# Reading the interface between a minibinder and an archaeal gelsolin-like protein

The target, a gelsolin-like domain-containing protein from Archaea: MIFIYQFNKELEEFEKFTQEENVPLFEILDSDKILLFIDMNNNRVWIWEGKNSSTKMKFISAQSASQIRDKHDNTFTISTVDEQNETTAFKLMVGLV

The starting design, a minibinder of 83 residues: SEQEAADEAQADTPGGRRKARRLMAEIERLLDRMEDFPEEEAQFEVNVARELLAFFRRNGTVAASRLRRIVREVRADLDALEA

Here is the predicted structure of the unmutated complex.
């Protein structure tokens, strides 16, 4: 089970994102966005950073990620991945491969 | 690509299913080797990939081109671990 948040650049906070049932997970990736995935099957929080995201927004989103993690499970590892440099495990999770 | 579209179209045929089974077996062999490495990220990749392969086996249809991309990714990661 995957829970998804999208970083709101204006509010500088993550907002819950409701995935549409029949949309492949990789289709929500957008070069202008920062997304947070709670991966309950693997006890991991992924922060995916689109290539057009600013260094400031990356920094602010990383600072707030632990609060989102703690809403689900504070023992989860937080891993950051950048667009076009994703790990194989992330690619498999979203269906990029 | 035209090859990817062709592979998707053939995925539900006997020939496509045979090709997919061979590619999944190759992925399993690579994962078996990767599992011997103690690195947490290697163990994590093995678990994720095995769950995905189990999903493909239960749900029947996966294109060969997708499986070839997975082979390439896993092989590259294994090579880096063995270096």
């Amino acid at each position: 089970m995957i829970f998804i948040y999208q970083f709101n650049k204006e509010l500088e906070e993550f907002e819950k994102f409701t995935q549409e049932e029949n949309v492949p997970l990789f289709e929500i990736l957008d070069s202008d966005k920062i997304l947070l995935f709670i991966d309950m099957n693997n006890n991991r929080v992924w922060i995916w950073e689109g290539k057009n995201s600013s260094t400031k927004m990356k920094f602010i989103s990383a600072q707030s990620a632990s609060q989102i993690r703690d809403k689900h499970d504070n023992t989860f590892t937080i891993s950051t991945v950048d667009e076009q440099n994703e790990t194989t495990a992330f690619k498999l999770m979203v269906g990029l491969v | 690509s035209e090859q990817e579209a062709a592979d998707e179209a053939q995925a539900d045929t006997p020939g496509g299913r045979r090709k997919a089974r061979r590619l999944m077996a190759e992925i399993e062999r690579l994962l078996d080797r990767m599992e011997d490495f103690p690195e947490e990220e290697a163990q994590f990749e093995v678990n994720v990939a095995r769950e995905l392969l189990a999903f493909f086996r239960r749900n029947g249809t996966v294109a060969a081109s997708r499986l070839r991309r997975i082979v390439r990714e896993v092989r590259a990661d294994l090579d880096a671990l063995e270096a």

All the structures here, and all the effects on binding, came from computer prediction and were not measured.

The site on the target had a largely helical patch, made of Thr88, Ala89, Lys91 and Leu92, with Val97 in the loop beyond. Beside it lay Arg44 and Trp46, on a strand, and the loop residue Asn42.

The binder met this surface with its third and fourth helices. From helix 3, Glu41 formed a salt bridge with target Arg44, and Phe44 rested against target Asn42, Arg44, Trp46 and Ala89, while Glu45, Val48 and Leu52 ran along the helical patch. From helix 4, Arg66, Ile70, Glu73 and Asp77 spanned the stretch between target Val97 and Thr88. Each mutant was built on, and compared with, the best sequence up to that point, which I'll call the working design. Substitutions always refer to the binder.

## The patch around target Leu92

The first mutant, E40Y+V48N+I70F, was predicted to weaken binding greatly. The binder's Val48 and Ile70 had both leaned on target Leu92, whereas its Glu40 had only grazed the target. The mutant could not be placed reliably, so there were no new contacts to read. Plausibly, a polar amide and a rigid ring were poor stand-ins for aliphatic side chains.

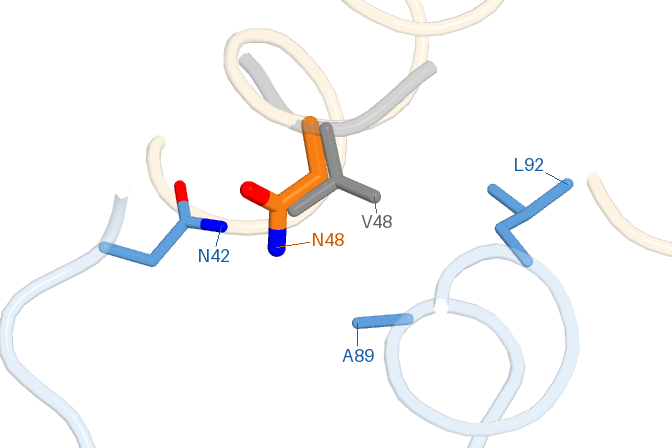
V48N is overlaid on the working design's pose, with the old side chain gray, the new one orange, and target Asn42, Ala89 and Leu92 blue. These views use one predicted model apiece and draw its polar contacts as dashes; the text follows the consensus of the predictions, so the two can differ.

E41M+V48I+R66E was a far poorer predicted binder, with no trustworthy bound structure. Isoleucine added just one carbon at position 48, but methionine could not keep the salt bridge to target Arg44. Glutamate, unlike the binder's Arg66, could not donate a hydrogen bond to the backbone of target Val97. Any of these changes may have contributed.

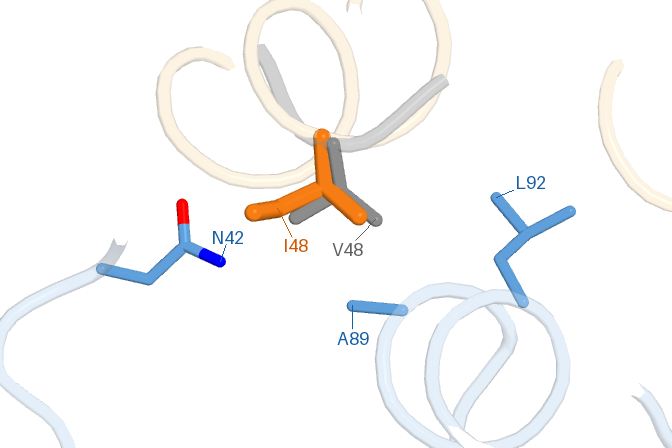
V48I is superimposed on the working design's pose beside target Asn42, Ala89 and Leu92.

The calculation strongly disfavored R69K+I70Y+E73Q, a set confined to helix 4. Glutamine removed the charge that had paired with target Lys91, and tyrosine put a large ring where isoleucine had fitted against target Leu92 and Val97. The binder's Arg69 had made only glancing contact. With the new geometry uncertain, the loss could not be divided among them.

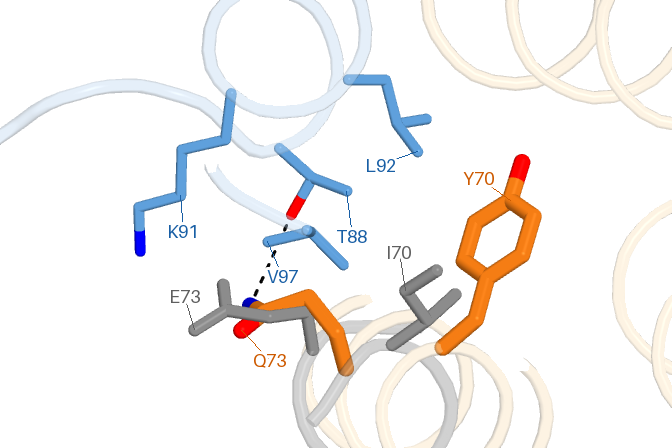
E73Q and I70Y are shown with target Thr88, Lys91, Leu92 and Val97.

## From the target's strand to Thr88 and Lys91

F44H+E45D+E73D was predicted to weaken binding sharply, and it yielded no dependable complex. Histidine offered a smaller, more polar ring to target Arg44 and Trp46. Each aspartate kept its charge but lost a methylene, which may have left target Thr88 and Lys91 out of reach.

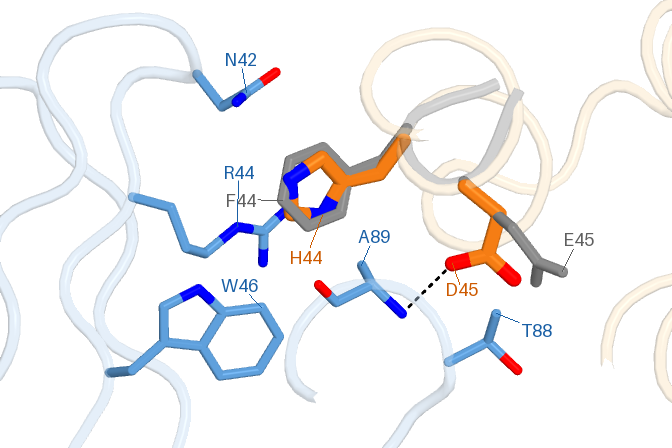
F44H and E45D appear against target Asn42, Arg44, Trp46, Thr88 and Ala89.

Next came F44H+V48I+D77L, a much poorer predicted binder. Alongside the changes to the helix 3 packing, it removed the carboxylate through which the binder's Asp77 had hydrogen-bonded to target Thr88. Leucine had no way to make that bond, though without a reliable structure its share of the cost remained a guess.

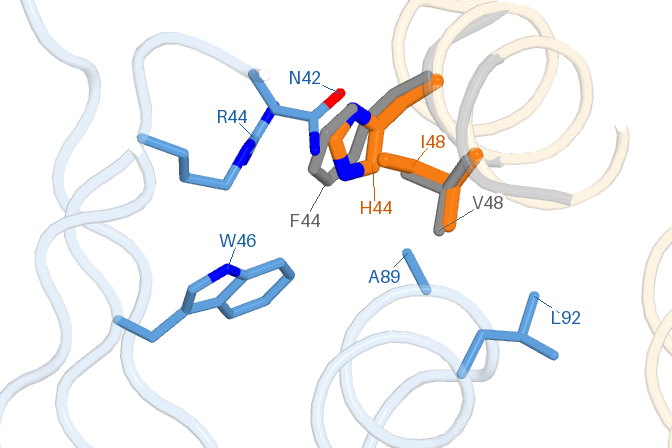
F44H and V48I are laid onto the working design's pose near target Asn42, Arg44, Trp46, Ala89 and Leu92.

E41W+V48H+E73D was heavily disfavored by the calculation. It altered the acidic partners of both target Arg44 and Lys91, and it set a polar ring where valine had touched target Ala89 and Leu92. No convincing arrangement emerged, perhaps because charge pairing and packing were disturbed together.

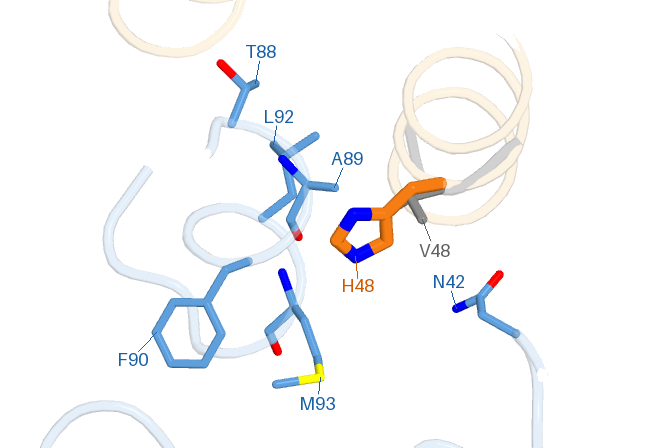
V48H is overlaid on the working design's pose among target Asn42, Ala89, Leu92 and Met93.

E51R+N59A+E73L was predicted to strengthen binding greatly. The binder's Glu73 had made a hydrogen bond to target Thr88 and a salt bridge to Lys91; leucine gave these up and simply packed against both residues. A lysine has a long hydrocarbon stem, so a nonpolar neighbor may have suited it. On helix 3, Arg51 gained a hydrogen bond to target Asn42 where glutamate had held no lasting contact, and position 59 had no stable partner before or after.

Other binder residues adjusted too. Val48 reached target Asn42, and Arg69 settled against target Val97, gaining a hydrogen bond to its backbone as Arg66 lost one. No single substitution could take the credit, and all three were carried forward in the new working design.

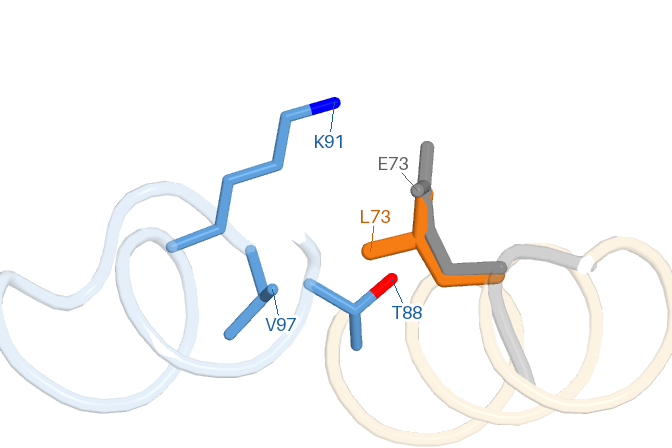
E73L is shown beside target Thr88, Lys91 and Val97.

## The polar rim and target Val97

On that background, E41R+R69L+I70L was a far poorer predicted binder. Reversing the charge at binder position 41 broke the salt bridge with target Arg44, and the arginine bonded to the backbone of target Thr80 instead. The binder's Leu69 still touched target Val97 but lost the hydrogen bond, while Leu70 left target Leu92 and Val97 and merely brushed Thr88. Although binder Glu40 picked up the salt bridge, Val48 also came away from target Asn42 and Leu92, suggesting that the nonpolar center had loosened.

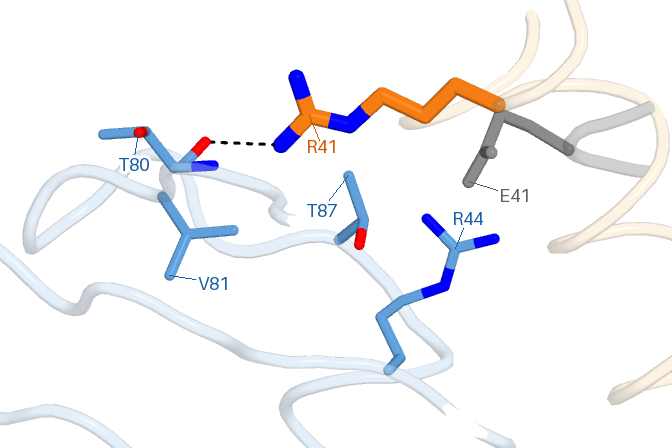
E41R is drawn with target Arg44, Thr80, Val81 and Thr87.

With E45S+R51S+R66W, binding was predicted to weaken severely, and the binder's placement became uncertain. The serines were probably too short to reproduce the packing on target Thr88 and the hydrogen bond to target Asn42. Tryptophan, meanwhile, replaced a flexible arginine beside target Val97 with a broad, stiff ring.

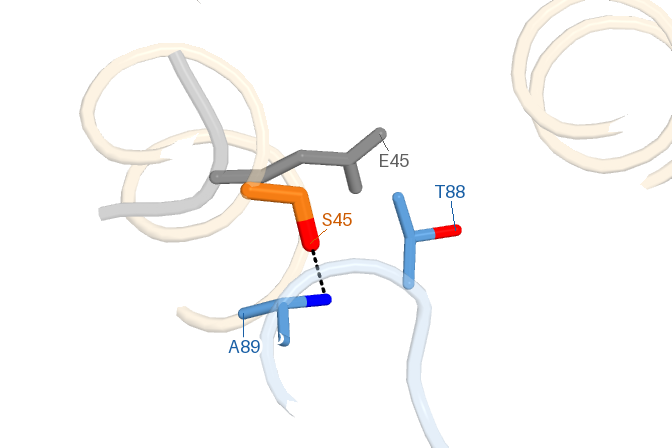
E45S appears next to target Thr88 and Ala89.

V48Y+R51L+R66F was strongly disfavored by the calculation. The compact valine had nestled against target Asn42, Ala89 and Leu92, and tyrosine may have required a different fit. Leucine could not inherit the hydrogen bond from binder Arg51 to target Asn42, and phenylalanine changed the surface offered to target Val97. No reliable complex was available to check these ideas.

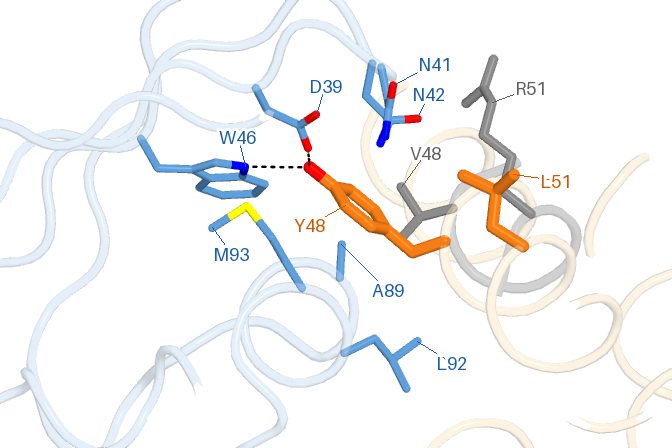
V48Y and R51L are shown among target Asp39, Asn41, Asn42, Trp46, Ala89, Leu92 and Met93.

L52D+R66S+L73W made a much poorer predicted binder, one that found no well-defined position on the target. The binder's Leu52 had lain against target Leu92, where a carboxylate would presumably shed water without gaining a partner. The mutant also shortened the side chain facing target Val97 and enlarged the one facing Thr88 and Lys91.

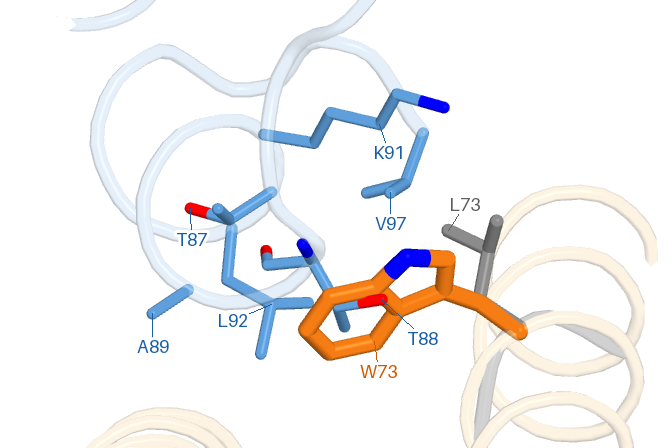
L73W is superimposed on the working design's pose near target Thr88, Lys91, Leu92 and Val97.

## Around target Asp39 and Trp46

The calculation favored F44Y+E45I+R51E. The binder's Tyr44 kept the packing of the phenylalanine, added contact with target Asp39, and hydrogen-bonded to both Asp39 and Trp46. Its hydroxyl seemed to suit the polar groups at the edge of the ring's seat. Binder Ile45 covered target Ala89 as well as Thr88, a reasonable match for their methyl groups.

Position 51 returned to glutamate and still bonded to target Asn42, whose amide can both donate and accept. Elsewhere, binder Glu40 and Asn47 gained hydrogen bonds to target Thr77 and Asn42, respectively, and Val48 traded target Asn42 and Ala89 for Met93. The improvement belonged to the set as a whole, and this mutant became the working design.

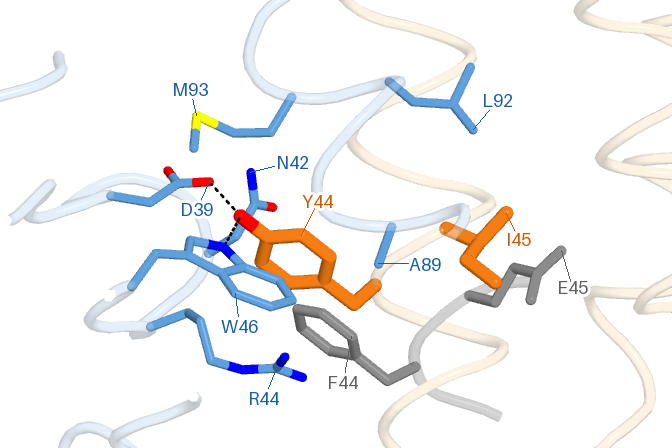
F44Y and E45I are drawn with target Asp39, Asn42, Arg44, Trp46, Ala89, Leu92 and Met93.

E40I+Y44R+L73G was predicted to weaken binding drastically. An arginine in place of the binder's tyrosine would have brought positive charge close to the target's own Arg44. Isoleucine could not maintain the hydrogen bond to target Thr77, and glycine left no side chain for target Lys91. These were only likely costs, since the bound arrangement was unresolved.

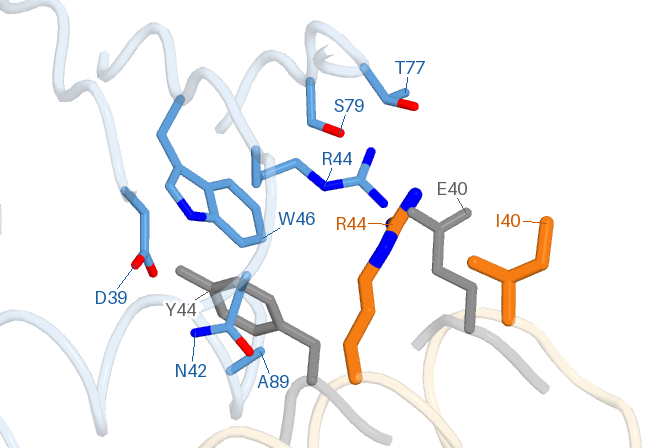
Y44R and E40I appear with target Asp39, Arg44, Trp46, Thr77 and Ser79.

## The target's helix and the loop beyond it

R66F+I70V+L73Y was a far poorer predicted binder. In the working design, Arg66 donated hydrogen bonds to the backbone of target Gly95 and Val97; phenylalanine retained only the packing on Val97. The binder's smaller Val70 held target Leu92 but lost Val97, which binder Tyr73 now touched along with target Lys91. The effects apparently spread to helix 3, where Asn47 lost its bond to target Asn42 and Leu52 parted from target Leu92.

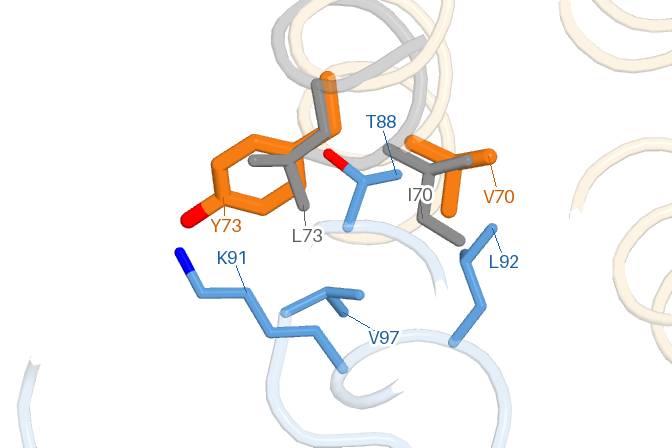
L73Y and I70V are shown against target Thr88, Lys91, Leu92 and Val97.

The calculation disfavored Y44Q+R66M+L73H by a wide margin and gave it no credible placement. Glutamine could form hydrogen bonds but lacked the flat ring that had rested on target Arg44 and Trp46, so polarity alone may have been insufficient. Methionine also removed the donor to the target's loop backbone, and histidine made the neighbor of target Lys91 more polar.

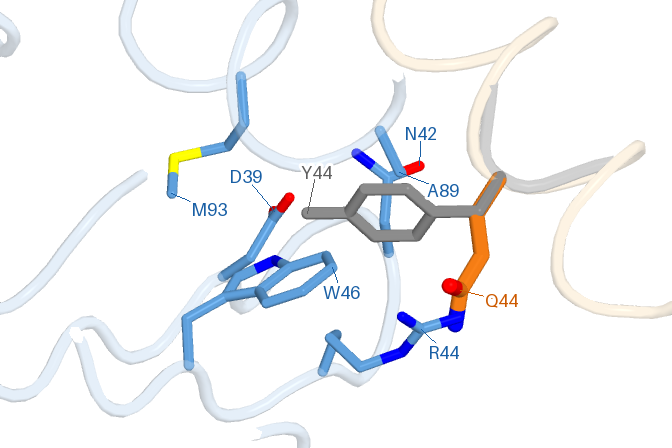
Y44Q is laid onto the working design's pose beside target Asp39, Asn42, Arg44, Trp46, Ala89 and Met93.

## Between target Asn42 and Met93

V48H+L52H+D77T was predicted to weaken binding. Both histidines found partners: binder His48 bonded to target Asp39 and Asn42 while still packing against Leu92 and Met93, and binder His52 bonded to the backbone of target Leu92. But the leucine's packing was gone, the new threonine scarcely reached target Thr88, and binder Glu40, Glu51 and Arg66 lost their bonds to target Thr77, Asn42 and Gly95, respectively. The new hydrogen bonds apparently did not repay those losses.

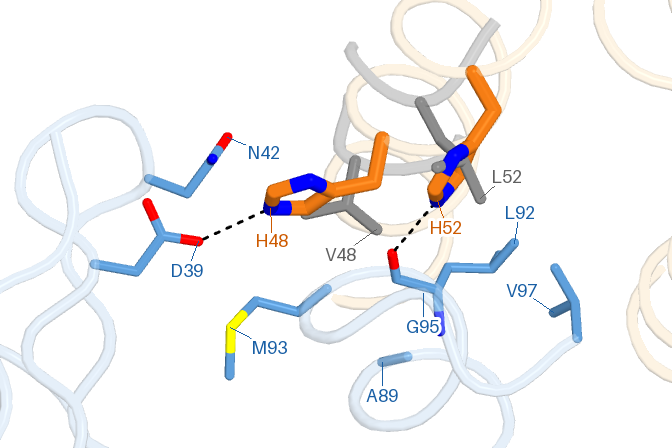
V48H and L52H are drawn among target Asp39, Asn42, Leu92, Met93 and Gly95.

Y44L+V48W+E51N was a poorer predicted binder. Leucine kept some of the tyrosine's packing but none of its hydrogen bonding. The binder's Trp48 found room against target Ile2, Asp39, Asn41 and Met93, even bonding to Asp39, yet it left Leu92. Binder Asn51 only skimmed target Asn41, and binder Glu41 exchanged its salt bridge for backbone bonds to target Thr88 and Ala89. A large ring could thus fit at position 48, though seemingly within a less favorable overall arrangement.

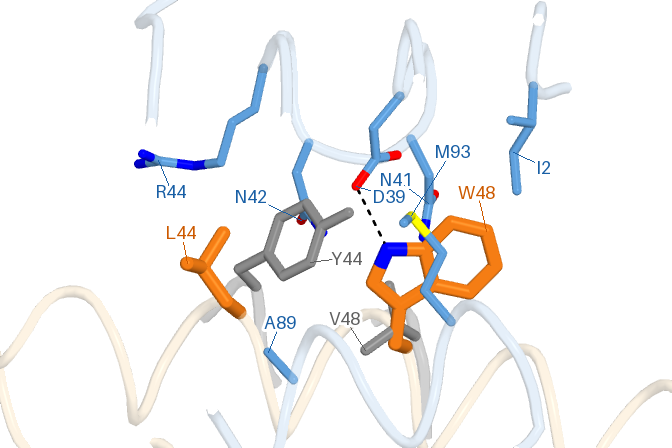
Y44L and V48W appear with target Ile2, Asp39, Asn41, Asn42, Arg44, Ala89 and Met93.

## The binder's two helical faces

R66I+I70S+L73S was strongly disfavored by the calculation, and its bound geometry could not be established. The serines stripped helix 4 of much of the nonpolar surface that had met target Lys91, Leu92 and Val97. Isoleucine could not replace the arginine's bonds to the target backbone, so this helix probably lost both kinds of grip.

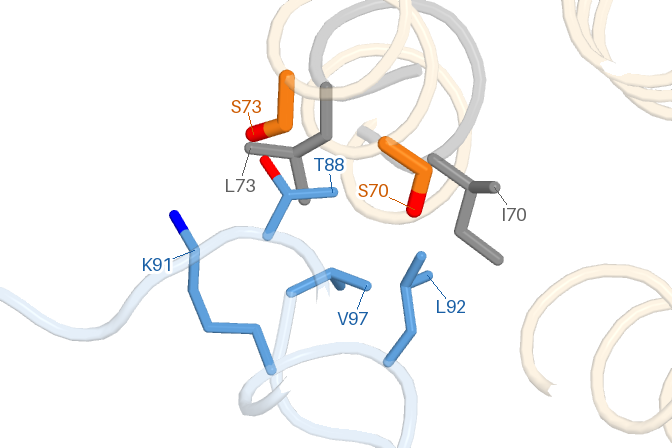
L73S and I70S are shown facing target Thr88, Lys91, Leu92 and Val97.

On helix 3, Y44M+I45M+E51L was predicted to weaken binding greatly. It removed the groups that had hydrogen-bonded to target Asp39, Trp46 and Asn42, and it exchanged a ring and a branched side chain for flexible methionines. No dependable structure resulted, but the outcome suggested that this face needed more than hydrophobicity.

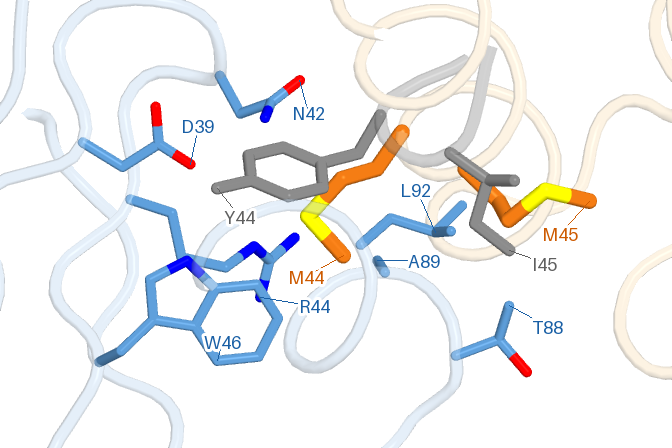
Y44M and I45M are drawn with target Asp39, Asn42, Arg44, Trp46, Thr88, Ala89 and Leu92.

## The interface as a whole

The best design of the series carried F44Y+E45I+N59A+E73L relative to the start. It was a far better predicted binder than the starting design, and its interface was modelled with confidence.

Its sequence: SEQEAADEAQADTPGGRRKARRLMAEIERLLDRMEDFPEEEAQYIVNVARELLAFFRRAGTVAASRLRRIVRLVRADLDALEA

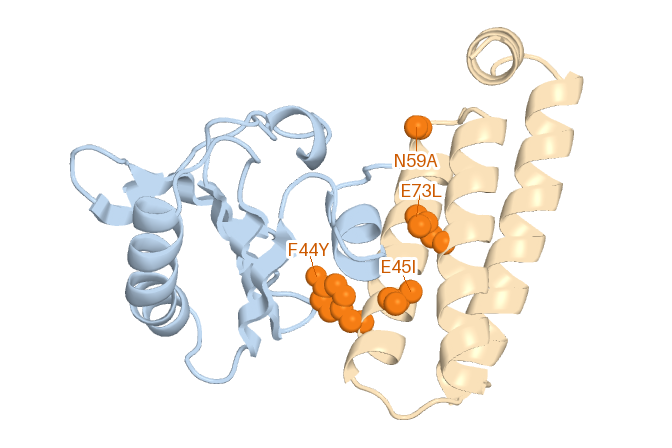
The whole complex shows the target in pale blue and the binder in pale orange, with side chains that differ from the start as orange spheres.

So what did this target want from a binder? Because substitutions always came in groups, the preference at each position remained an inference. On binder helix 3, the predictions favored tyrosine at 44, combining ring packing with hydrogen bonds to target Asp39 and Trp46. They favored aliphatic side chains at 45, 48 and 52, over target Thr88, Ala89, Leu92 and Met93. Around these belonged polar groups: an acid at 41 for target Arg44, and hydrogen-bonding side chains at 40, 47 and 51 for target Thr77 and Asn42.

On binder helix 4, the predictions favored isoleucine at 70 against target Leu92 and Val97, leucine at 73 along target Lys91, arginines at 66 and 69 by the target's loop, and aspartate at 77 for target Thr88.

They disfavored combinations that removed the ring at binder position 44, placed positive charge opposite target Arg44, replaced the arginine at 66, or made the aliphatic positions polar, tiny or aromatic. The favored surface was a closely fitted nonpolar center, bordered by polar groups within reach of their partners.